Scientist: The target is a bacterial RNase H type-1 domain-containing protein: MRFFLFTDGASRGNPGPAAAGVILKDEKGQIIMEGSQFLGRMTNNEAEYRALLFGLNKAQDPVRGGELVILMDSELVISQLRGVYKIKAPHLRELLTEVKVKERAFPKVFYKLIPREKNAQADALANEALDKR

The starting design is a 93-residue minibinder: SEKLEEMKRQFREVIEIDKDLNEEKDPVKRLAGHRALRKKALAGIKTVENYLKDPDLPKGIRKQMENFLEGLQDQLAAADKAIKKLEKSGGNQ

The two are predicted to dock like this:
Amino acid sequence: MRFFLFTDGASRGNPGPAAAGVILKDEKGQIIMEGSQFLGRMTNNEAEYRALLFGLNKAQDPVRGGELVILMDSELVISQLRGVYKIKAPHLRELLTEVKVKERAFPKVFYKLIPREKNAQADALANEALDKR
Amino acid sequence: SEKLEEMKRQFREVIEIDKDLNEEKDPVKRLAGHRALRKKALAGIKTVENYLKDPDLPKGIRKQMENFLEGLQDQLAAADKAIKKLEKSGGNQ
Repeated sequence: MRFFLFTDGASRGNPGPAAAGVILKDEKGQIIMEGSQFLGRMTNNEAEYRALLFGLNKAQDPVRGGELVILMDSELVISQLRGVYKIKAPHLRELLTEVKVKERAFPKVFYKLIPREKNAQADALANEALDKR
Repeated sequence: SEKLEEMKRQFREVIEIDKDLNEEKDPVKRLAGHRALRKKALAGIKTVENYLKDPDLPKGIRKQMENFLEGLQDQLAAADKAIKKLEKSGGNQ
């Protein structure tokens, strides 16, 4: 069975206050889980990785043994996750390592780049968390 | 957008040099490669910084450009460190 995890890391400034927004959907597009979390102060790229980690943690139980398609609107981060090139910043390499460990909870993980418009629900959840802090 | 595609193209040029450097063992060729990478990364940074001056840049495009700017800055910093190390080891090479 295949599930679709939308993640978005939003920050206000780069660096600035940041938050995660995540939505998990089934193959029929039904929302199974959604969440948001204030992340503290960080860069846009750090926020994307932290949102992905937050989403992976929350998706583990609902997906349980299923395949996971992760949808993000950052081409740079998708390229890094796909291993297209080596990350130079040590703190981002640490985050990538954490992601790769969390991926092991799923039989298969796929990364898909989507336009920002198609990630609007995850973006809204992230901004709600920023607004509430 | 045409600006985003140009920035992606410049980022790919930087990445291609970095990939070649992963396999290069000759210190002279390594130093030359890092200097070329530094030059390309600086050019990319200037291009993106100019694009970010546009207040009407669509929000999604702006976010992607800021992500790539950070990526270019990381590449530049890594190149600077490598150049300093290689110049120290090889004198004036």

Where do they meet?

Colleague: Binder helix 1 faces target E75, L76, Y85 and K88. Helix 3 runs from the target's acidic D8, E48 and D73, past N45 and L76, to K88. All structures and outcomes here are computed, not measured, with each effect coming from a comparison of predicted interfaces. Mutations are always in the binder, and the residues they touch are the target's. Each mutant is built on and compared with the incumbent, the best design so far.

Scientist: What does K25M do? K25, in helix 1, has no steady target contact.

Colleague: Predicted binding is essentially unchanged, so the starting design stays. Methionine finds no partner either.

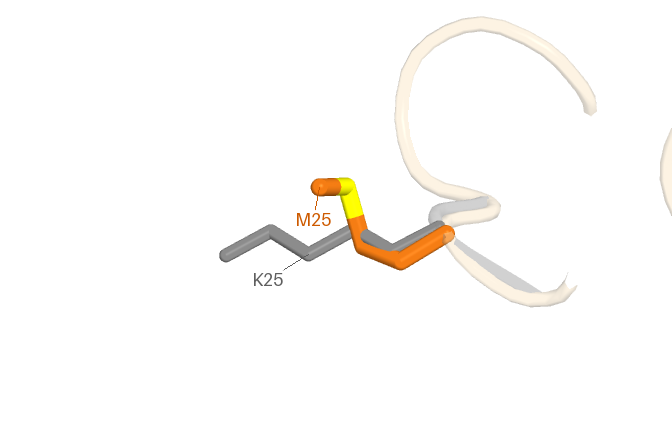
K25M, with the old side chain gray and the new orange; target residues, otherwise blue, are too distant to appear. Throughout, dashed lines are the polar contacts of just the one model drawn; a bond that most other predictions lack is treated as absent in the text.

Scientist: And D18Y, in helix 1, where aspartate forms a salt bridge with target K88?

Colleague: It ranks far lower, with no reliable placement. Losing the bridge without another grip on K88 may be the cause.

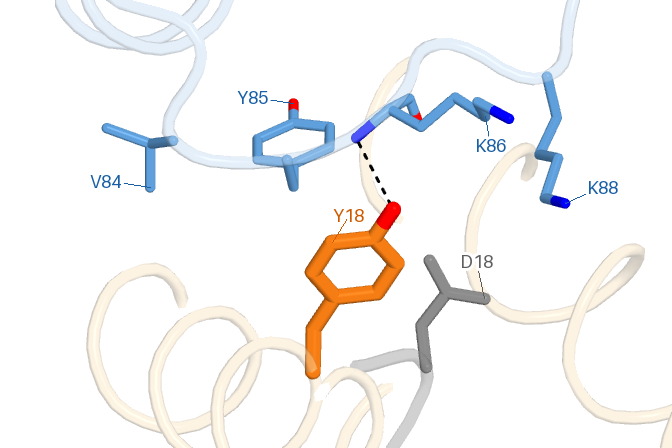
D18Y beside target V84, Y85, K86 and K88.

Scientist: What about D18Y+K25M+R30D? Of these, only D18 holds the target, and R30 lies in a loop.

Colleague: It comes out ahead in the prediction and becomes the incumbent. Y18 lies against target L76 and Y85, and M25 against K88, while D30 stays free. Binder K19 and N22 gain contacts with Y85, as K8 leaves E75 and F11 leaves L76. The grip shifts along helix 1, which suggests that the mutations work together.

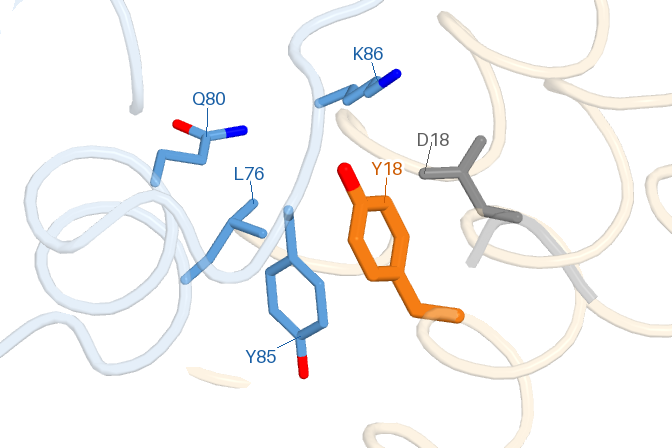
D18Y with target L76, Q80, Y85 and K86, the old binder laid onto the new pose.

Scientist: In helix 3, N67 hydrogen-bonds to target N45 and S74, E70 bonds to N14, T43 and N45, and D74 touches A89. How does N67A+E70N+D74S fare?

Colleague: It is far inferior by the score and cannot be placed confidently. Lost hydrogen bonds are plausible culprits, but no mutation is isolated.

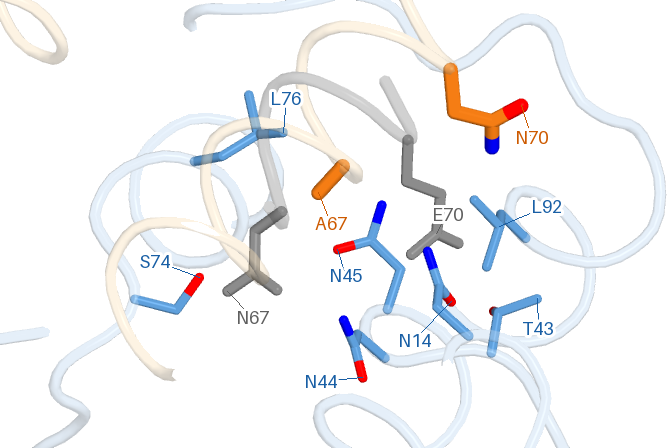
E70N and N67A near target N14, T43, N45 and S74.

Scientist: And A78E, where the helix 3 alanine grazes target K88?

Colleague: It ranks about level and is not kept. Glutamate reaches K88 and A89, without evident benefit.

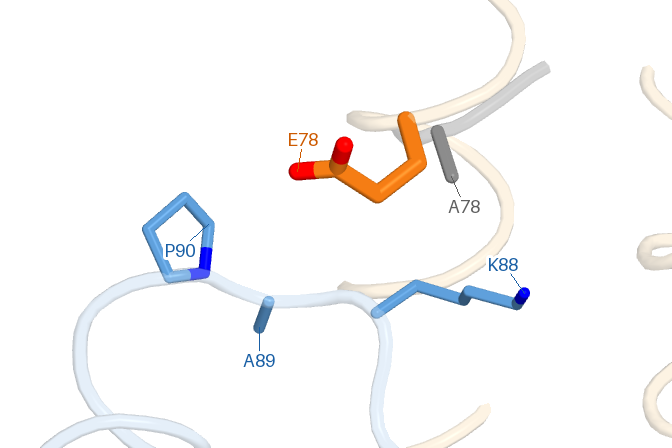
A78E beside target K88, A89 and P90.

Scientist: Q64, in helix 3, bonds to the backbone of target D73 and E75 and touches S74. What about Q64N?

Colleague: It outperforms the incumbent in silico and replaces it. N64 keeps those backbone bonds, and binder K63 now rests against D73. The shorter amide may seat the helix more snugly.

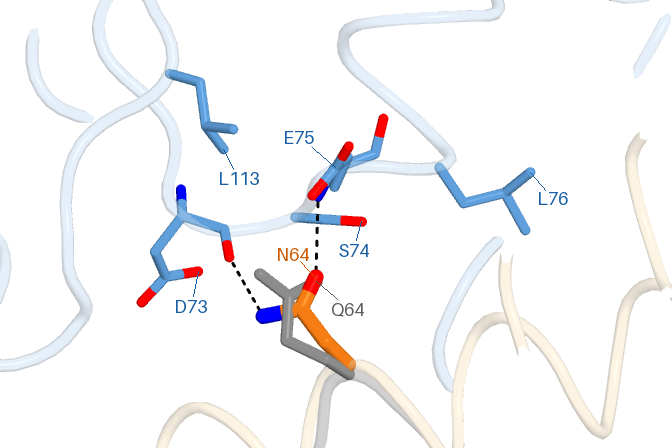
Q64N beside target D73, S74, E75 and L76.

Scientist: How about E66Q+F68W+D74W+Q75E in helix 3? F68 leans on target E75 and L76, and D74 on A89, while E66 brushes N14 and N44, and Q75 brushes K88.

Colleague: Predicted binding is greatly reduced, and the pose is uncertain. The tryptophans may be too bulky, though the charge changes could also matter.

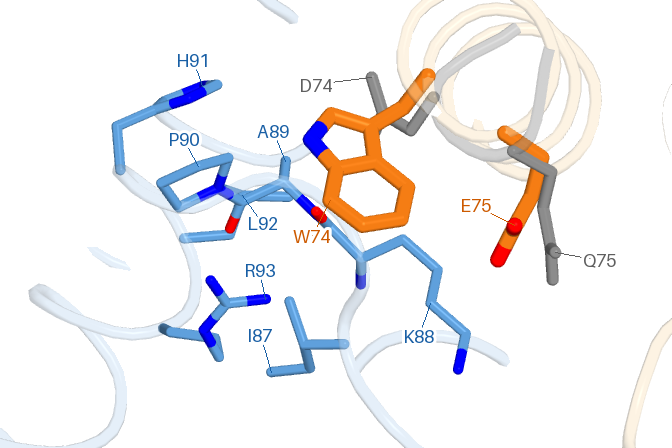
D74W and Q75E overlaid on the earlier pose, near target K88, A89 and P90.

Scientist: And A41L+E70G+Q75I+A78E? A41, in helix 2, has no partner. E70 bonds to target N14, T43, N44 and N45, while Q75 and A78 skim K88.

Colleague: This mutant ranks higher, and all four mutations carry forward. E78 lies along target K88, A89 and P90, and binder N22 trades its Y85 contact for hydrogen bonds to K88. G70 and I75 make only glancing contact, and L41 none. E70's bonds appear dispensable here, and a better hold around K88 may explain the gain, though no single mutation earns the credit.

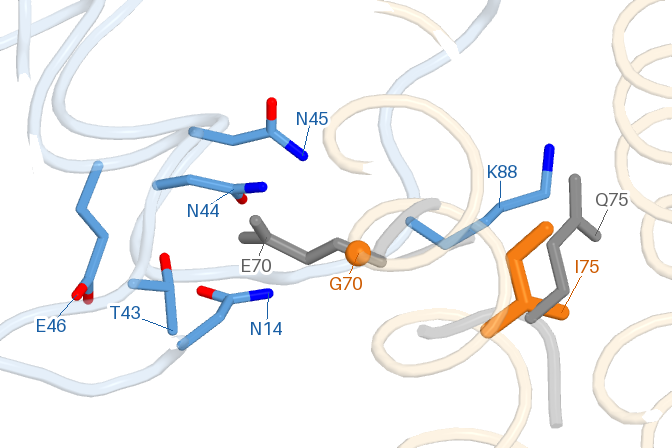
E70G and Q75I with target N14, N44, N45 and K88.

Scientist: What of K19M+N67A+D74Y? K19 touches target Y85, N67 bonds to N45 and S74 and touches L76, and D74 meets A89.

Colleague: It falls far behind in the prediction, without a dependable pose. Alanine cannot make N67's side-chain hydrogen bonds, but the other mutations may contribute.

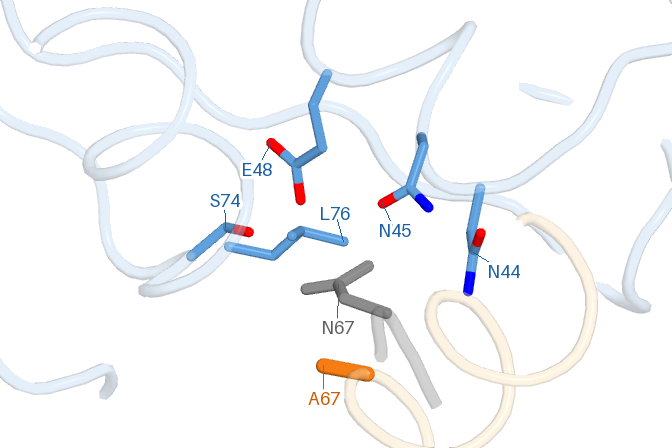
N67A overlaid on the earlier pose, near target N45, S74 and L76.

Scientist: M25 rests against target K88. What happens with M25Y?

Colleague: It roughly ties, so methionine stays. Y25 touches K88 and bonds to it through its own backbone, but binder N22, D26 and E78 each lose an interaction with that lysine. The changes probably cancel.

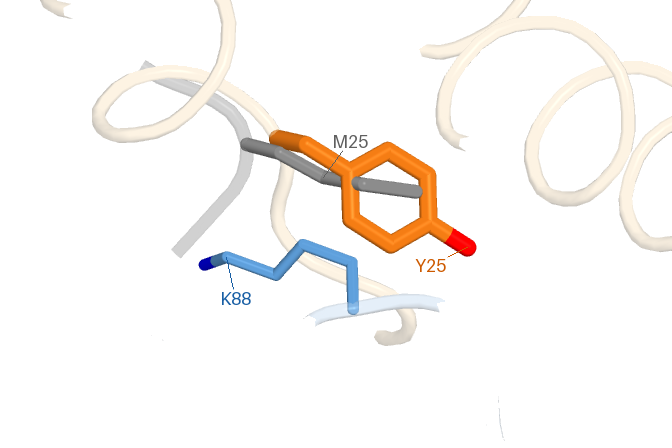
M25Y beside target K88.

Scientist: And M25R+D30A+E66A+E78A? M25 and E78 touch target K88, E78 also meets A89 and P90, E66's backbone bonds to N44, and D30 is free.

Colleague: It underperforms badly in silico, with no trustworthy placement. Adding positive charge and removing an acid near K88 may be unfavorable.

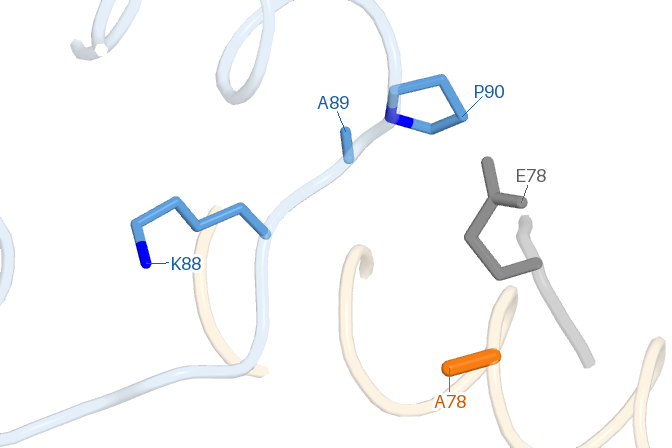
E78A beside target K88, A89 and P90.

Scientist: G71, in helix 3, lightly contacts target N45 and L76. What does G71W do?

Colleague: It ranks far lower. Tryptophan reaches L76 and binder Q73 bonds to N14, but binder N22, F68 and D74 lose packing against K88, E75 and A89, respectively. The large ring probably wedges the surfaces apart.

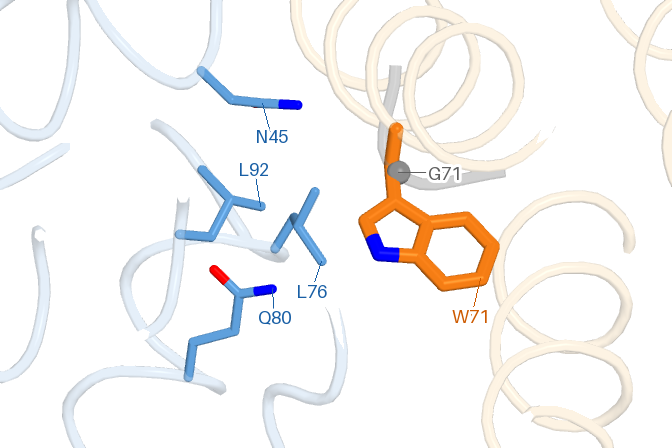
G71W with target N45, L76, Q80 and L92.

Scientist: How about Y18Q+D26V+F68L+E78M? Y18 contacts target L76 and Y85, helix 1's D26 pairs with K88, F68 meets E75 and L76, and E78 spans K88 to P90.

Colleague: Predicted binding is sharply reduced, leaving no clear pose. Losing the aromatic rings, the acids near K88, or both could explain it.

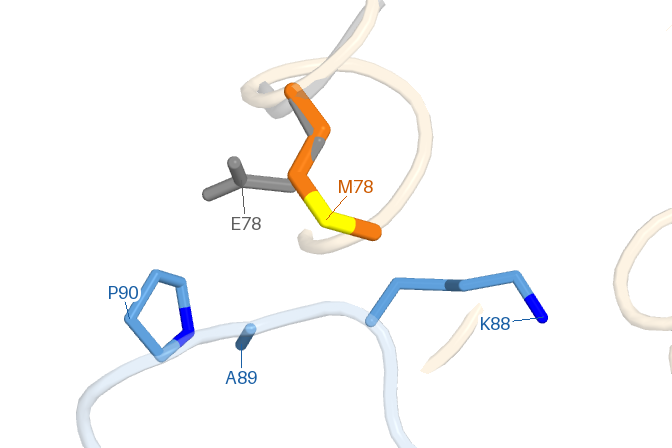
E78M overlaid on the earlier pose, beside target K88, A89 and P90.

Scientist: And N67S alone, given N67's contacts with target N45, S74 and L76?

Colleague: It is about equal by the score, and asparagine stays. Serine keeps the N45 bonds but not the other contacts, and binder E78 leaves A89. N45 may be the partner that matters most here.

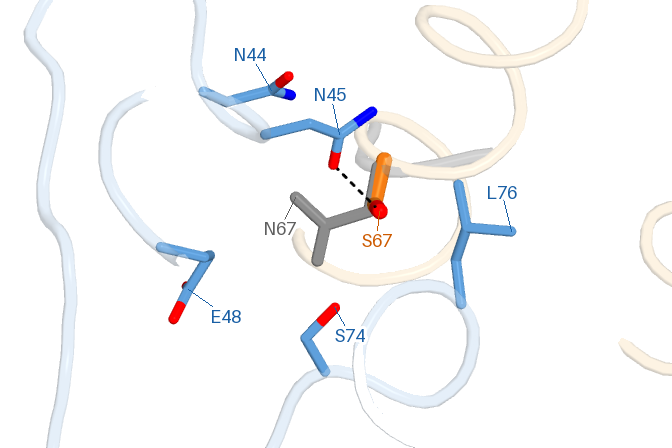
N67S near target N45, S74 and L76.

Scientist: What about K63Y+N67R+F68A+G70D? K63 forms salt bridges with target D8, E48 and D73. N67 bonds to N45 and S74, F68 covers E75 and L76, and G70 grazes N14, N44 and N45.

Colleague: It comes out far behind, with its placement unresolved. Tyrosine cannot replace lysine's charge at the acidic cluster, which is one of several possible causes.

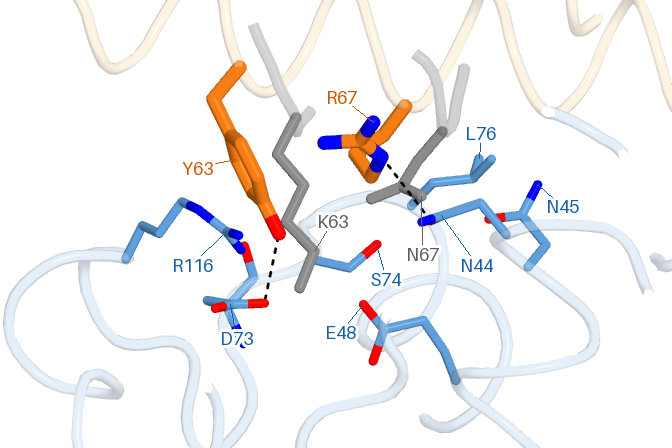
K63Y and N67R near target N45, E48, D73 and R116.

Scientist: And I15H+N22Y+N67Q? In helix 1, I15 skims target E75 and Y85, and N22 bonds to K88 and the K86 backbone. N67 holds N45 and S74.

Colleague: It is inferior by the score. Yet H15 bonds to E75 and Y85, Y22 lies against Y85, K86 and K88, and Q67 still bonds to N45 and S74. Binder E78 loses A89 and P90, which may matter, but the contacts give no clear explanation.

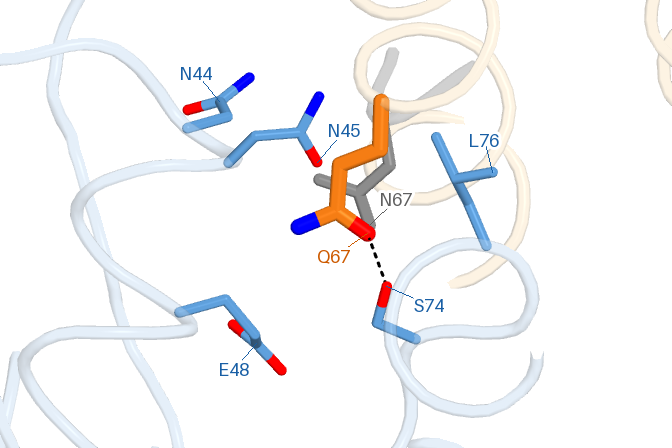
N67Q near target N44, N45 and S74.

Scientist: E78 lies along target K88, A89 and P90. What does E78K do?

Colleague: It ranks far lower, and no reliable pose emerges. Repulsion from K88 is the likely reason, since neutral alanine is tolerated here in earlier incumbents.

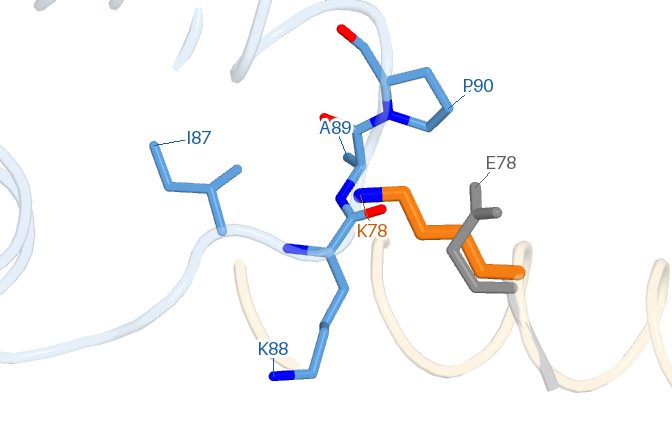
E78K overlaid on the earlier pose, beside target K88, A89 and P90.

Scientist: How does G60N+E66D+D74E+E78L fare? Along helix 3, G60 brushes target R116, E66's backbone bonds to N44, D74 touches A89, and E78 spans K88 to P90.

Colleague: It underperforms heavily in silico and has no settled placement. Crowding at binder position 60 or losing the acid at 78 might contribute.

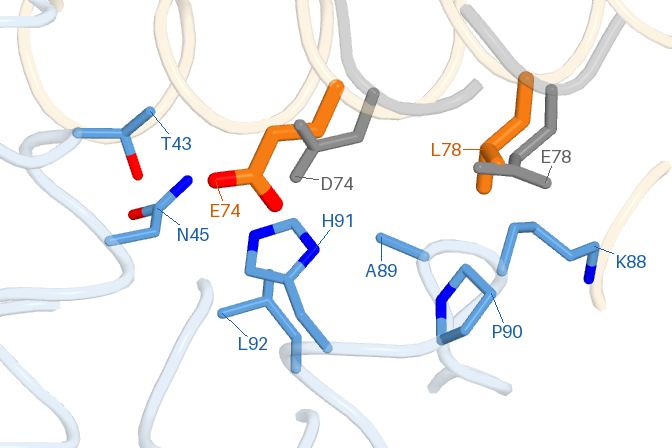
E78L and D74E overlaid on the earlier pose, near target K88, A89, P90 and H91.

Scientist: And I15M+N67S+F68Y+E78L? I15 grazes target E75 and Y85, N67 bonds to N45 and S74, F68 meets E75 and L76, and E78 touches K88 to P90.

Colleague: Predicted binding is greatly reduced, with the pose in doubt. N67S alone is neutral, so suspicion falls on the other mutations or the combination.

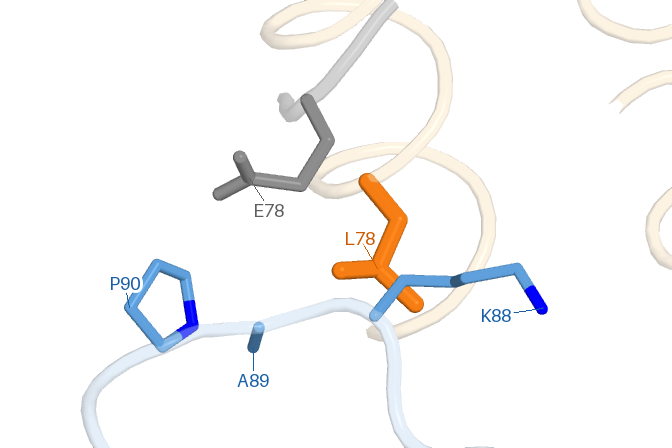
E78L overlaid on the earlier pose, beside target K88, A89 and P90.

Scientist: Which design is best overall?

Colleague: The incumbent carrying D18Y+K25M+R30D+A41L+Q64N+E70G+Q75I+A78E. It ranks far higher than the start and has a confidently predicted interface: SEKLEEMKRQFREVIEIYKDLNEEMDPVKDLAGHRALRKKLLAGIKTVENYLKDPDLPKGIRKNMENFLGGLQDILAEADKAIKKLEKSGGNQ

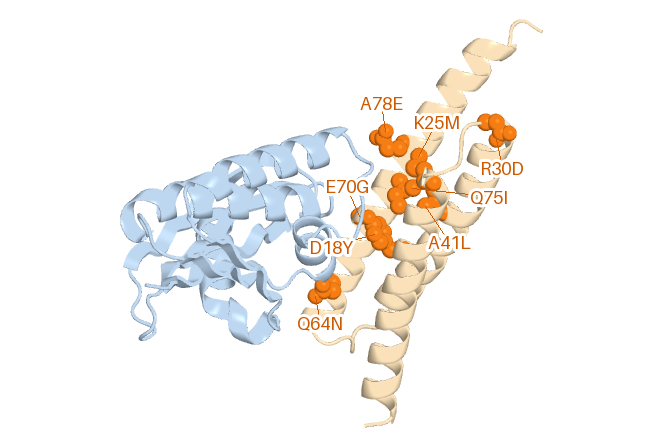
The final complex, with the target pale blue, the binder pale orange and mutated side chains as orange spheres.

Scientist: So what does this target want from a binder?

Colleague: On helix 1, the predictions favor aromatic Y18 against target L76 and Y85, though only with its accompanying mutations, and K19 alongside Y85. They favor surrounding target K88 with hydrogen-bonding N22, hydrophobic M25, and acidic D26 and E78.

Elsewhere on helix 3, they favor positive K63 at the target's acidic cluster, a short amide at 64 for backbone bonds, and asparagine or serine at 67 facing target N45. Binder F68 and D74 supply packing, though neither is tested alone.

They disfavor tryptophan at binder position 71, lysine at 78, and most mutants that replace several interface residues together.